# Nanobody substitutions at the surface of a CENP-V/GFA protein

The surface covered by the nanobody combined aromatic and acidic strand residues with short helices and largely polar loops. It belonged to a CENP-V/GFA domain-containing protein from Gammaproteobacteria. All structures and binding effects were computed and would need confirmation by experiment.

Target sequence: MSFHGSCLCGKITFAVTEFEPLVGHCHCTMCRKFHGAAFSTFADVKLANFKWLSGAALLKSYQASNNTIRQFCQHCGSSLTFCSSYNSQDNTIEIALAAFDDDINISPDAHIYTDTKVNWLKLNDGLPQYLQYRDSTQENK

Starting nanobody: QLQLVESGGGLVQAGGSMRLSCAASRNIKYGVVGWHRQAPGKQRELVAKIIDDDTDYADSVKGRFTISRDNTKNTVYLQMNSLKVEDTAVYYCAAFTSAHADAYWGQGTQVTVSS

The predicted pose of the binder on its target:
Amino acid sequence: MSFHGSCLCGKITFAVTEFEPLVGHCHCTMCRKFHGAAFSTFADVKLANFKWLSGAALLKSYQASNNTIRQFCQHCGSSLTFCSSYNSQDNTIEIALAAFDDDINISPDAHIYTDTKVNWLKLNDGLPQYLQYRDSTQENK
Amino acid sequence: QLQLVESGGGLVQAGGSMRLSCAASRNIKYGVVGWHRQAPGKQRELVAKIIDDDTDYADSVKGRFTISRDNTKNTVYLQMNSLKVEDTAVYYCAAFTSAHADAYWGQGTQVTVSS
């Protein structure tokens, strides 16, 4: 069973066969700026369960000073992947959940890095809100 | 799996200094590492974090605590100066291997500051 996704222009396509169990809404400043959004949502995927189906030559990478690599479509700008040094050591990649075209069988379980959440968005979905990574201090209700 | 082990805690007089160590079982050169603390009856709170060469501190410890990293030893340090009784807590090292899924936590080391 595969879940398929694509960039906005459709030239880059990919498939995932299985997700790792935890999915978070990340409010860190870098994720906000890379996606141009209040937060980003990534799913963690083992590399063995991920494949580019078409258009991989159009991927462009941005490498941050901490060696985190974020990939996007150079034609349409869609933000697609995140790979930190820890992902590389664990043979995983993180996929932007909003890029899937199929309905997927996993959902977010938390908000993380809410210490840099934008002030103009209120969160009312009932999920835990961690100031940093999971199991860090939670936001007071 | 990444393992983190804290050491260096103990009893210290107010006004004194102490250095905590966080030894990692794998390379943490490019990762985010943070020191957190939990006083009795309180939530765990971030004290200091280091991302690459960028450091950040809780207001309550600025100017007194310094986080640093020795990448040749896969170790992160917390130098704590001018200690106060309210710094008494269990101190935890944390690192994340995936920005959006998991963090790894050490077992913690007790710091007790006596007046």

Numbering ran sequentially along each chain, not by an antibody scheme. Each trial modified the current lead, the best nanobody up to that point.

## CDR3 and CDR1

Trial 1 made H100F. Binder His100 had rested against target Cys26, Cys31, Phe42 and Phe82 and hydrogen-bonded to Glu94. In silico, the substitution looked like a downgrade. No reliable pose emerged, so the loss of histidine's hydrogen bond was only a possible cause.

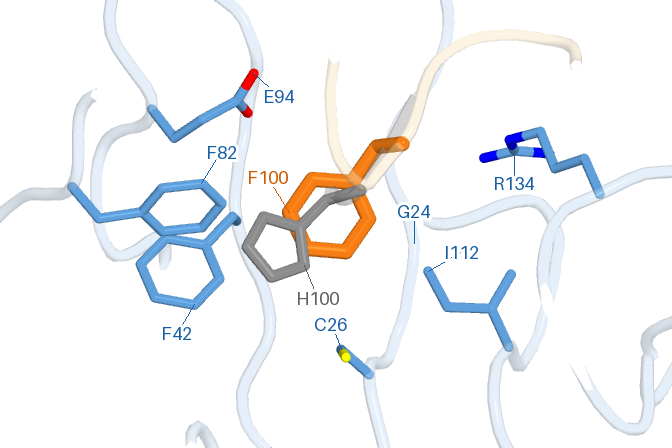
H100F, with the old side chain gray, the new one orange and target residues, including Phe42, Phe82 and Glu94, blue. Dashes in these pictures mark polar contacts in a single prediction; a bond that most other predictions lack is treated as absent in the text.

Trial 2, A99M/H100F, also replaced binder Ala99, which had touched target Phe82 and bonded to Glu94 through its backbone. Predicted affinity probably sank below that of the current lead. The complex was too uncertain to show why.

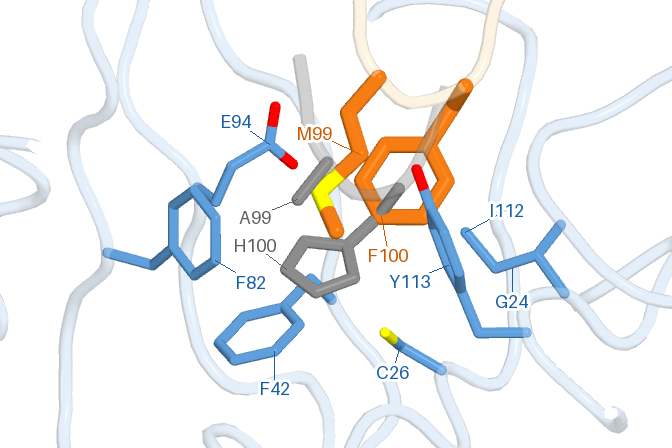
A99M/H100F near target Cys26, Phe42, Phe82 and Glu94.

Trial 3 made G34E/S98L. Binder Gly34 had grazed target Tyr133, and Ser98 had hydrogen-bonded to target Glu94. The variant was predicted to bind less favorably than the current lead. Without a dependable pose, neither substitution could be singled out.

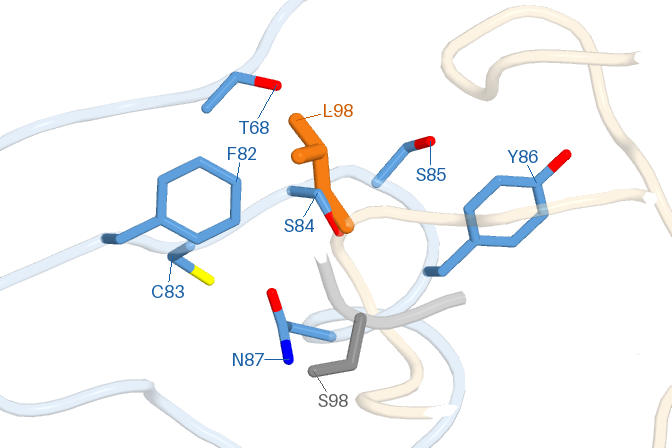
S98L laid onto the earlier design's pose, near target Phe82, Ser84 and Tyr86.

Trial 4, I28L/H100I, changed binder Ile28, which had leaned on target Tyr86, and the histidine beside target Phe42 and Glu94. The pair seemed to favor complex formation in the model and was carried forward. Leu28 only brushed Tyr86, while Ile100 met target Phe42, Asp44 and Glu94, with backbone bonds to Glu94 and Arg134. Binder Asn27 gained a backbone bond to Tyr86. Nonpolar contact with Phe42 may have suited isoleucine, although its contribution was not isolated.

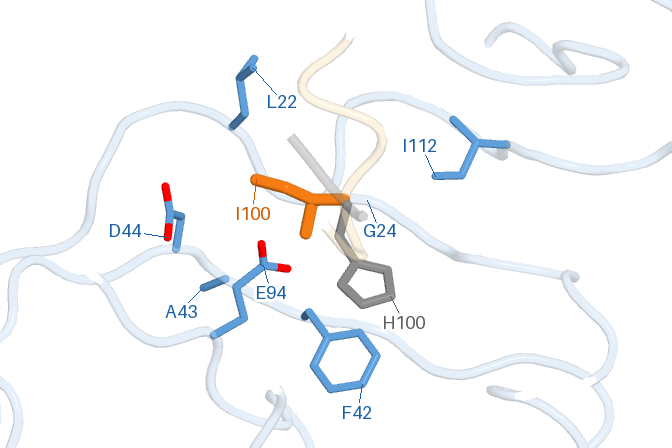
H100I near target Phe42, Asp44 and Glu94.

Trial 5 made I100F, replacing the isoleucine against target Phe42, Asp44 and Glu94. With phenylalanine in place, predicted binding fell sharply. No trustworthy pose was obtained, but the loop in this lead may have accommodated the ring poorly.

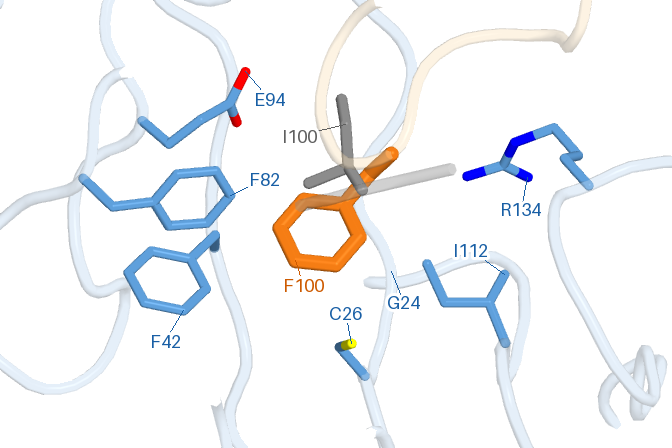
I100F near target Gly24, Phe42 and Glu94.

Trial 6 made A99M, lengthening a binder side chain that had contacted target Phe42 and Phe82. Computationally, it looked like a large downgrade. The binding geometry was unresolved, leaving crowding within this version of the loop a conjecture.

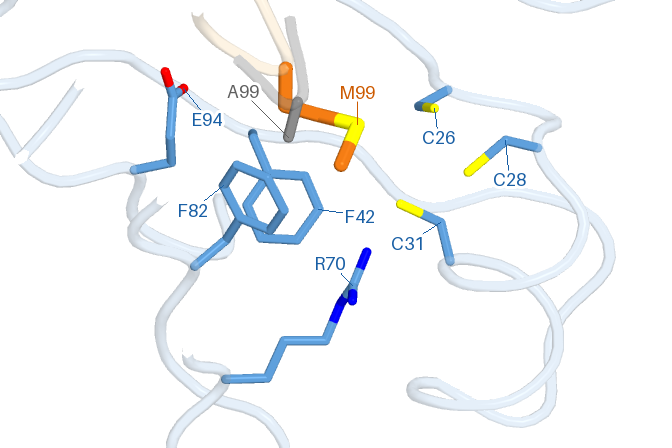
A99M near target Cys26, Phe42 and Phe82.

Trial 7 made F96Q. Binder Phe96 had lain against target Ile112, Tyr113 and Tyr133. Modelled affinity probably rose, and the variant became the current lead. Gln96 kept contact with both tyrosines and hydrogen-bonded to Tyr113, while binder Val32 reached Tyr133. An amide plausibly suited this site because tyrosine offers a polar hydroxyl as well as a ring.

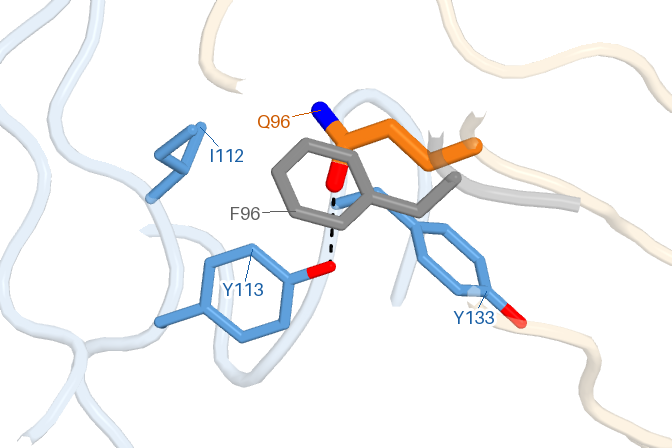
F96Q beside target Ile112, Tyr113 and Tyr133.

Trial 8 combined A99M/I100F. Binder Ala99 had contacted target Phe82 and Glu94, and Ile100 had contacted target Gly24, Phe42, Asp44 and Glu94. The modelled variant bound about as favorably as the current lead, which was retained. Met99 reached target Cys26, Phe42, Phe82, Tyr86 and Glu94, and Phe100 lay on target Leu22, Val23, Gly24 and Ile112. Binder Arg26 lost its salt bridge to target Asp90. Each substitution had been costly alone, so their pairing, Gln96 or both apparently made them tolerable.

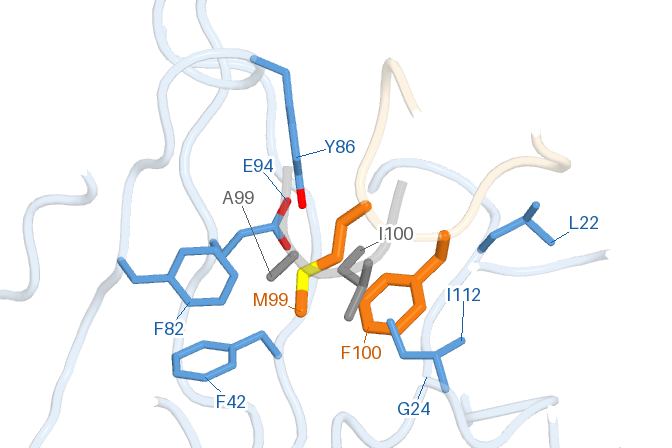
A99M/I100F near target Leu22, Phe42, Phe82 and Ile112.

Trial 9, D102R, reversed the charge of binder Asp102, which had rested on target Leu22. Predicted complex formation seemed unaffected, and the lead stood. Arg102 only skimmed target Leu22 and Arg134, suggesting a peripheral position where charge mattered little.

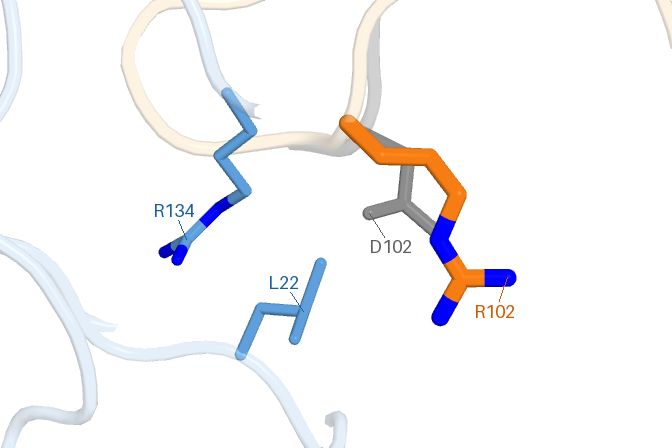
D102R beside target Leu22 and Arg134.

## Around target Tyr86

Trial 10 made G31D. The backbone of binder Gly31 had hydrogen-bonded to target Tyr86. With aspartate there, computed binding fell steeply. No credible pose remained, but the loop may have needed glycine's small size or backbone freedom.

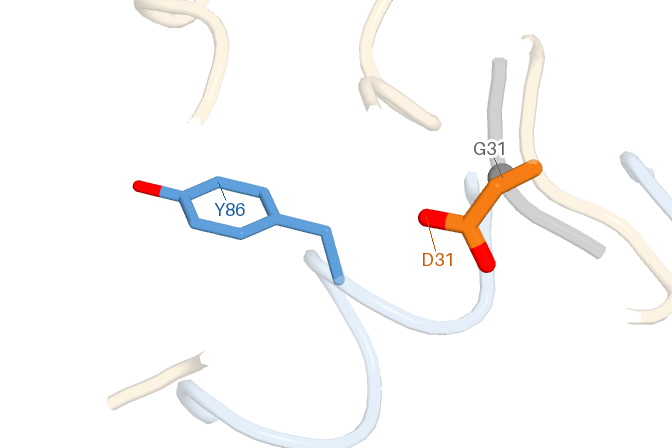
G31D beside target Tyr86.

Trial 11 made A94S/T97E. Binder Ala94 had touched target Tyr133, while Thr97 had touched target Tyr86 and made a backbone bond to Ser84. In silico, this looked like a major downgrade. The variant could not be placed reliably. Added polarity against Tyr133 or negative charge near target Asp90 could have contributed.

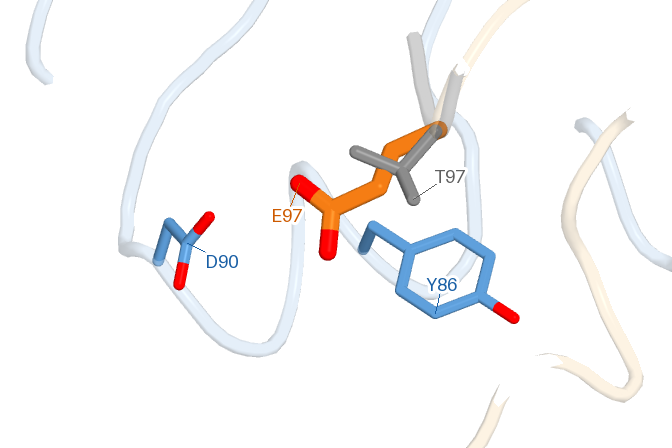
T97E laid onto the earlier design's pose, near target Tyr86 and Asp90.

Trial 12 made R26Y/T97G. Binder Arg26 had bonded to target Gln89 and Asp90, and Thr97 to target Ser84. Predicted affinity probably stayed level, and the pair was not kept. Tyr26 contacted both of arginine's partners and hydrogen-bonded to Asp90, while Gly97 scarcely reached target Tyr86. New contacts from binder Ser98 to target Tyr86, Asn87 and Asp90 may have offset the losses.

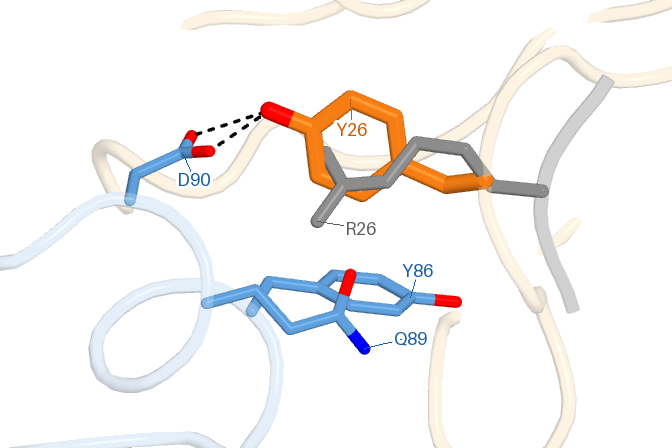
R26Y near target Tyr86, Gln89 and Asp90.

## CDR2 and the neighboring loops

Trial 13 made I51Q/I100F. Binder Ile51 had lacked a stable contact, whereas Ile100 had sat against target Gly24, Phe42, Asp44 and Glu94. In simulations, the variant was predicted to bind more favorably, and it became the current lead. Gln51 grazed target Asn66, and Phe100 met target Leu22 and Asp44 while keeping the backbone bond to Arg134. Backbone bonds to target Tyr86 moved from binder Asn27 and Gly31 to Val32 and Gln96. The contrast with trial 5 suggested that phenylalanine's value depended on the surrounding binder residues.

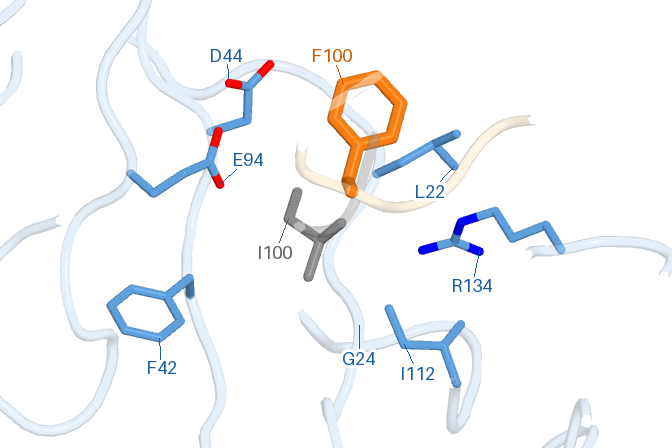
I100F near target Leu22, Asp44 and Arg134.

Trial 14 made A99M/A101G. Binder Ala99 had touched target Phe82 and Glu94, and Ala101 had contacted target Ile112, Tyr133 and Arg134. The pair appeared to favor the modelled complex and was carried forward. Met99 spanned target Cys26, Phe42, Phe82, Tyr86 and Glu94, Gly101 made little contact, and binder Tyr30 gained a backbone bond to Tyr86. Flexible methionine plausibly filled this largely aromatic pocket, perhaps helped by glycine relaxing the loop.

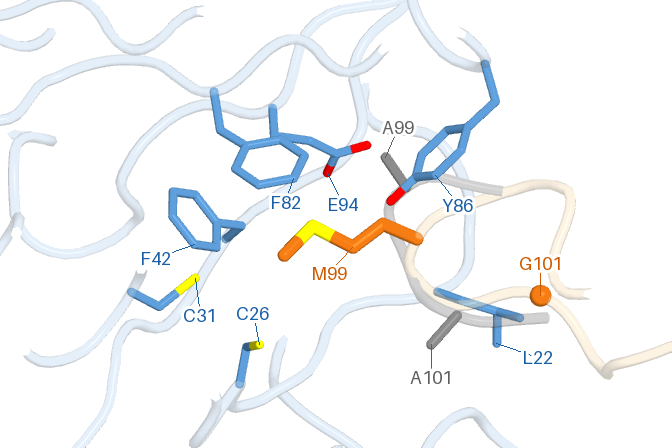
A99M/A101G near target Leu22, Cys26, Phe42, Phe82 and Tyr86.

Trial 15 made Q51E/D102P. Binder Gln51 had hydrogen-bonded to target Asn66 and Ser84, and Asp102 had lain against the like-charged target Asp135. The computed result looked like a wash, leaving the lead unchanged. Glu51 bonded only to Asn66, and Pro102 made glancing contacts. Relief of repulsion may have balanced the lost hydrogen bonding.

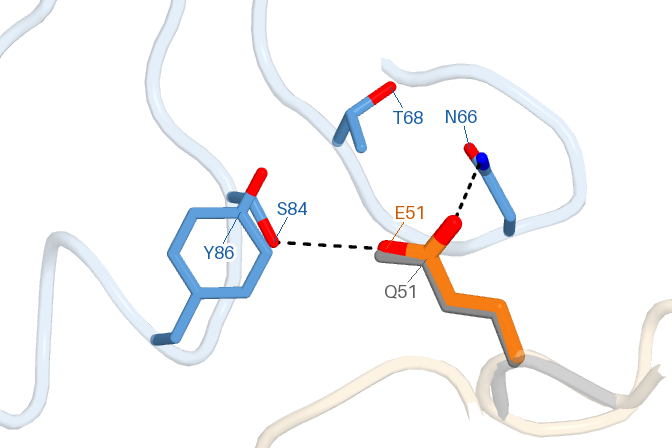
Q51E near target Asn66 and Ser84.

Trial 16 made D54K/S98D. Binder Asp54 had hydrogen-bonded to target Ser65 and touched Asn66, while Ser98 had brushed target Tyr86. Expected affinity probably sank far below that of the current lead. Neither new residue held a lasting contact, and binder Gln51 lost its bond to Asn66. Disruption of this polar patch was a possible cause.

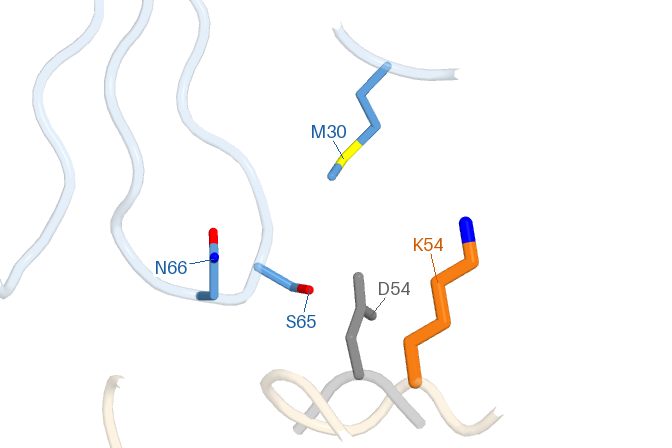
D54K near target Met30, Ser65 and Asn66.

Trial 17 made V32P/G101F. Binder Val32 had lightly touched target Tyr113 and Tyr133, and Gly101 had skimmed target Leu22 and Arg134. The modelled variant bound far less favorably than the current lead. Phe101 settled against target Leu22 and Asp44, but the nanobody shifted, and its Tyr30, Gln43 and Gln51 lost hydrogen bonds. Proline's rigidity or the added ring could have forced the move.

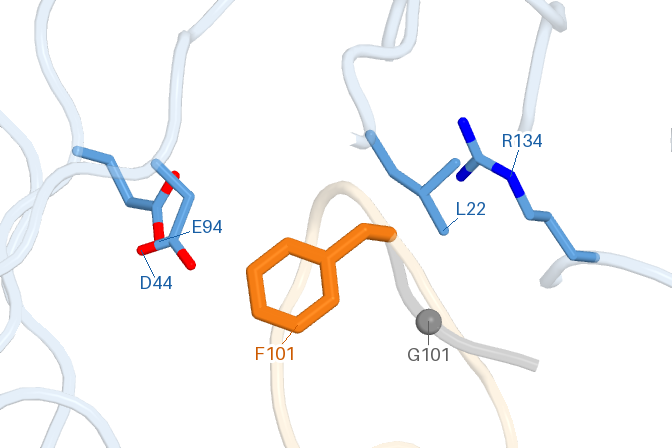
G101F near target Leu22, Asp44 and Arg134.

Trial 18 made S98D/G101A. Binder Ser98 had made faint contact with target Tyr86, as had Gly101 with target Leu22 and Arg134. Relative to the current lead, the pair was predicted to strongly disfavor complex formation. Ala101 added little contact, while Asp98 lay near target Asp44, Asp90 and Glu94. Repulsion was a plausible cause, consistent with trial 16, although S98D was never tested alone.

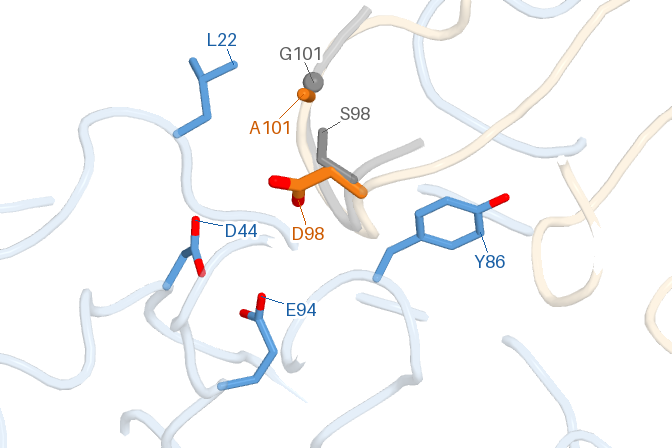
S98D/G101A near target Leu22, Asp44, Tyr86 and Glu94.

## The whole interface

The best design came from trial 14 and carried I28L/I51Q/F96Q/A99M/H100F/A101G. Its predicted binding was far better than the starting nanobody's, and its interface was modelled with confidence.

Final nanobody: QLQLVESGGGLVQAGGSMRLSCAASRNLKYGVVGWHRQAPGKQRELVAKIQDDDTDYADSVKGRFTISRDNTKNTVYLQMNSLKVEDTAVYYCAAQTSMFGDAYWGQGTQVTVSS

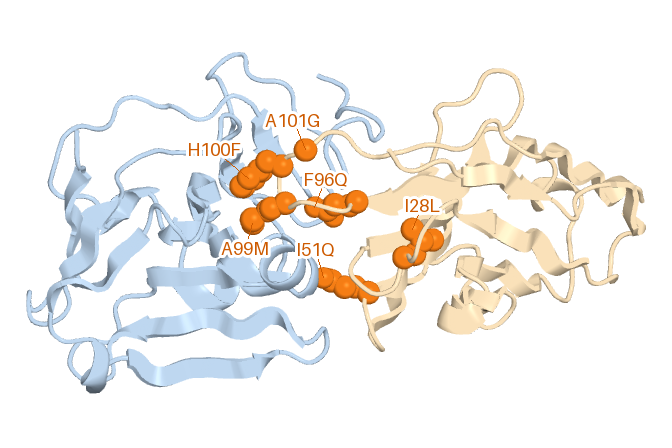
The final complex, with the target pale blue, the binder pale orange and side chains that differ from the start as orange spheres.

The predictions favored a CDR3 with glutamine at 96 bonding to target Tyr113, methionine at 99 among target Phe42, Phe82 and Tyr86, and phenylalanine at 100 against target Leu22 and Ile112, followed by glycine. The bulky residues at 99 and 100 were tolerated only in designs containing Gln96, and improved the lead only alongside other substitutions.

Around that core, the favored design placed hydrogen-bonding side chains at binder positions 51 and 54 near target Ser65 and Asn66, and bonded the backbone of binder Tyr30 to target Tyr86. Binder His36, Ala94 and Ala103 surrounded target Tyr133, while framework Gln43, Arg44, Leu46 and Trp105 held the adjoining target loop. Binder positions 26 and 102 appeared permissive. The predictions argued against aspartate at binder position 31 and, on the weaker evidence of paired substitutions, against acidic residues at 34, 97 or 98, lysine at 54, and proline at 32 together with a large ring at 101.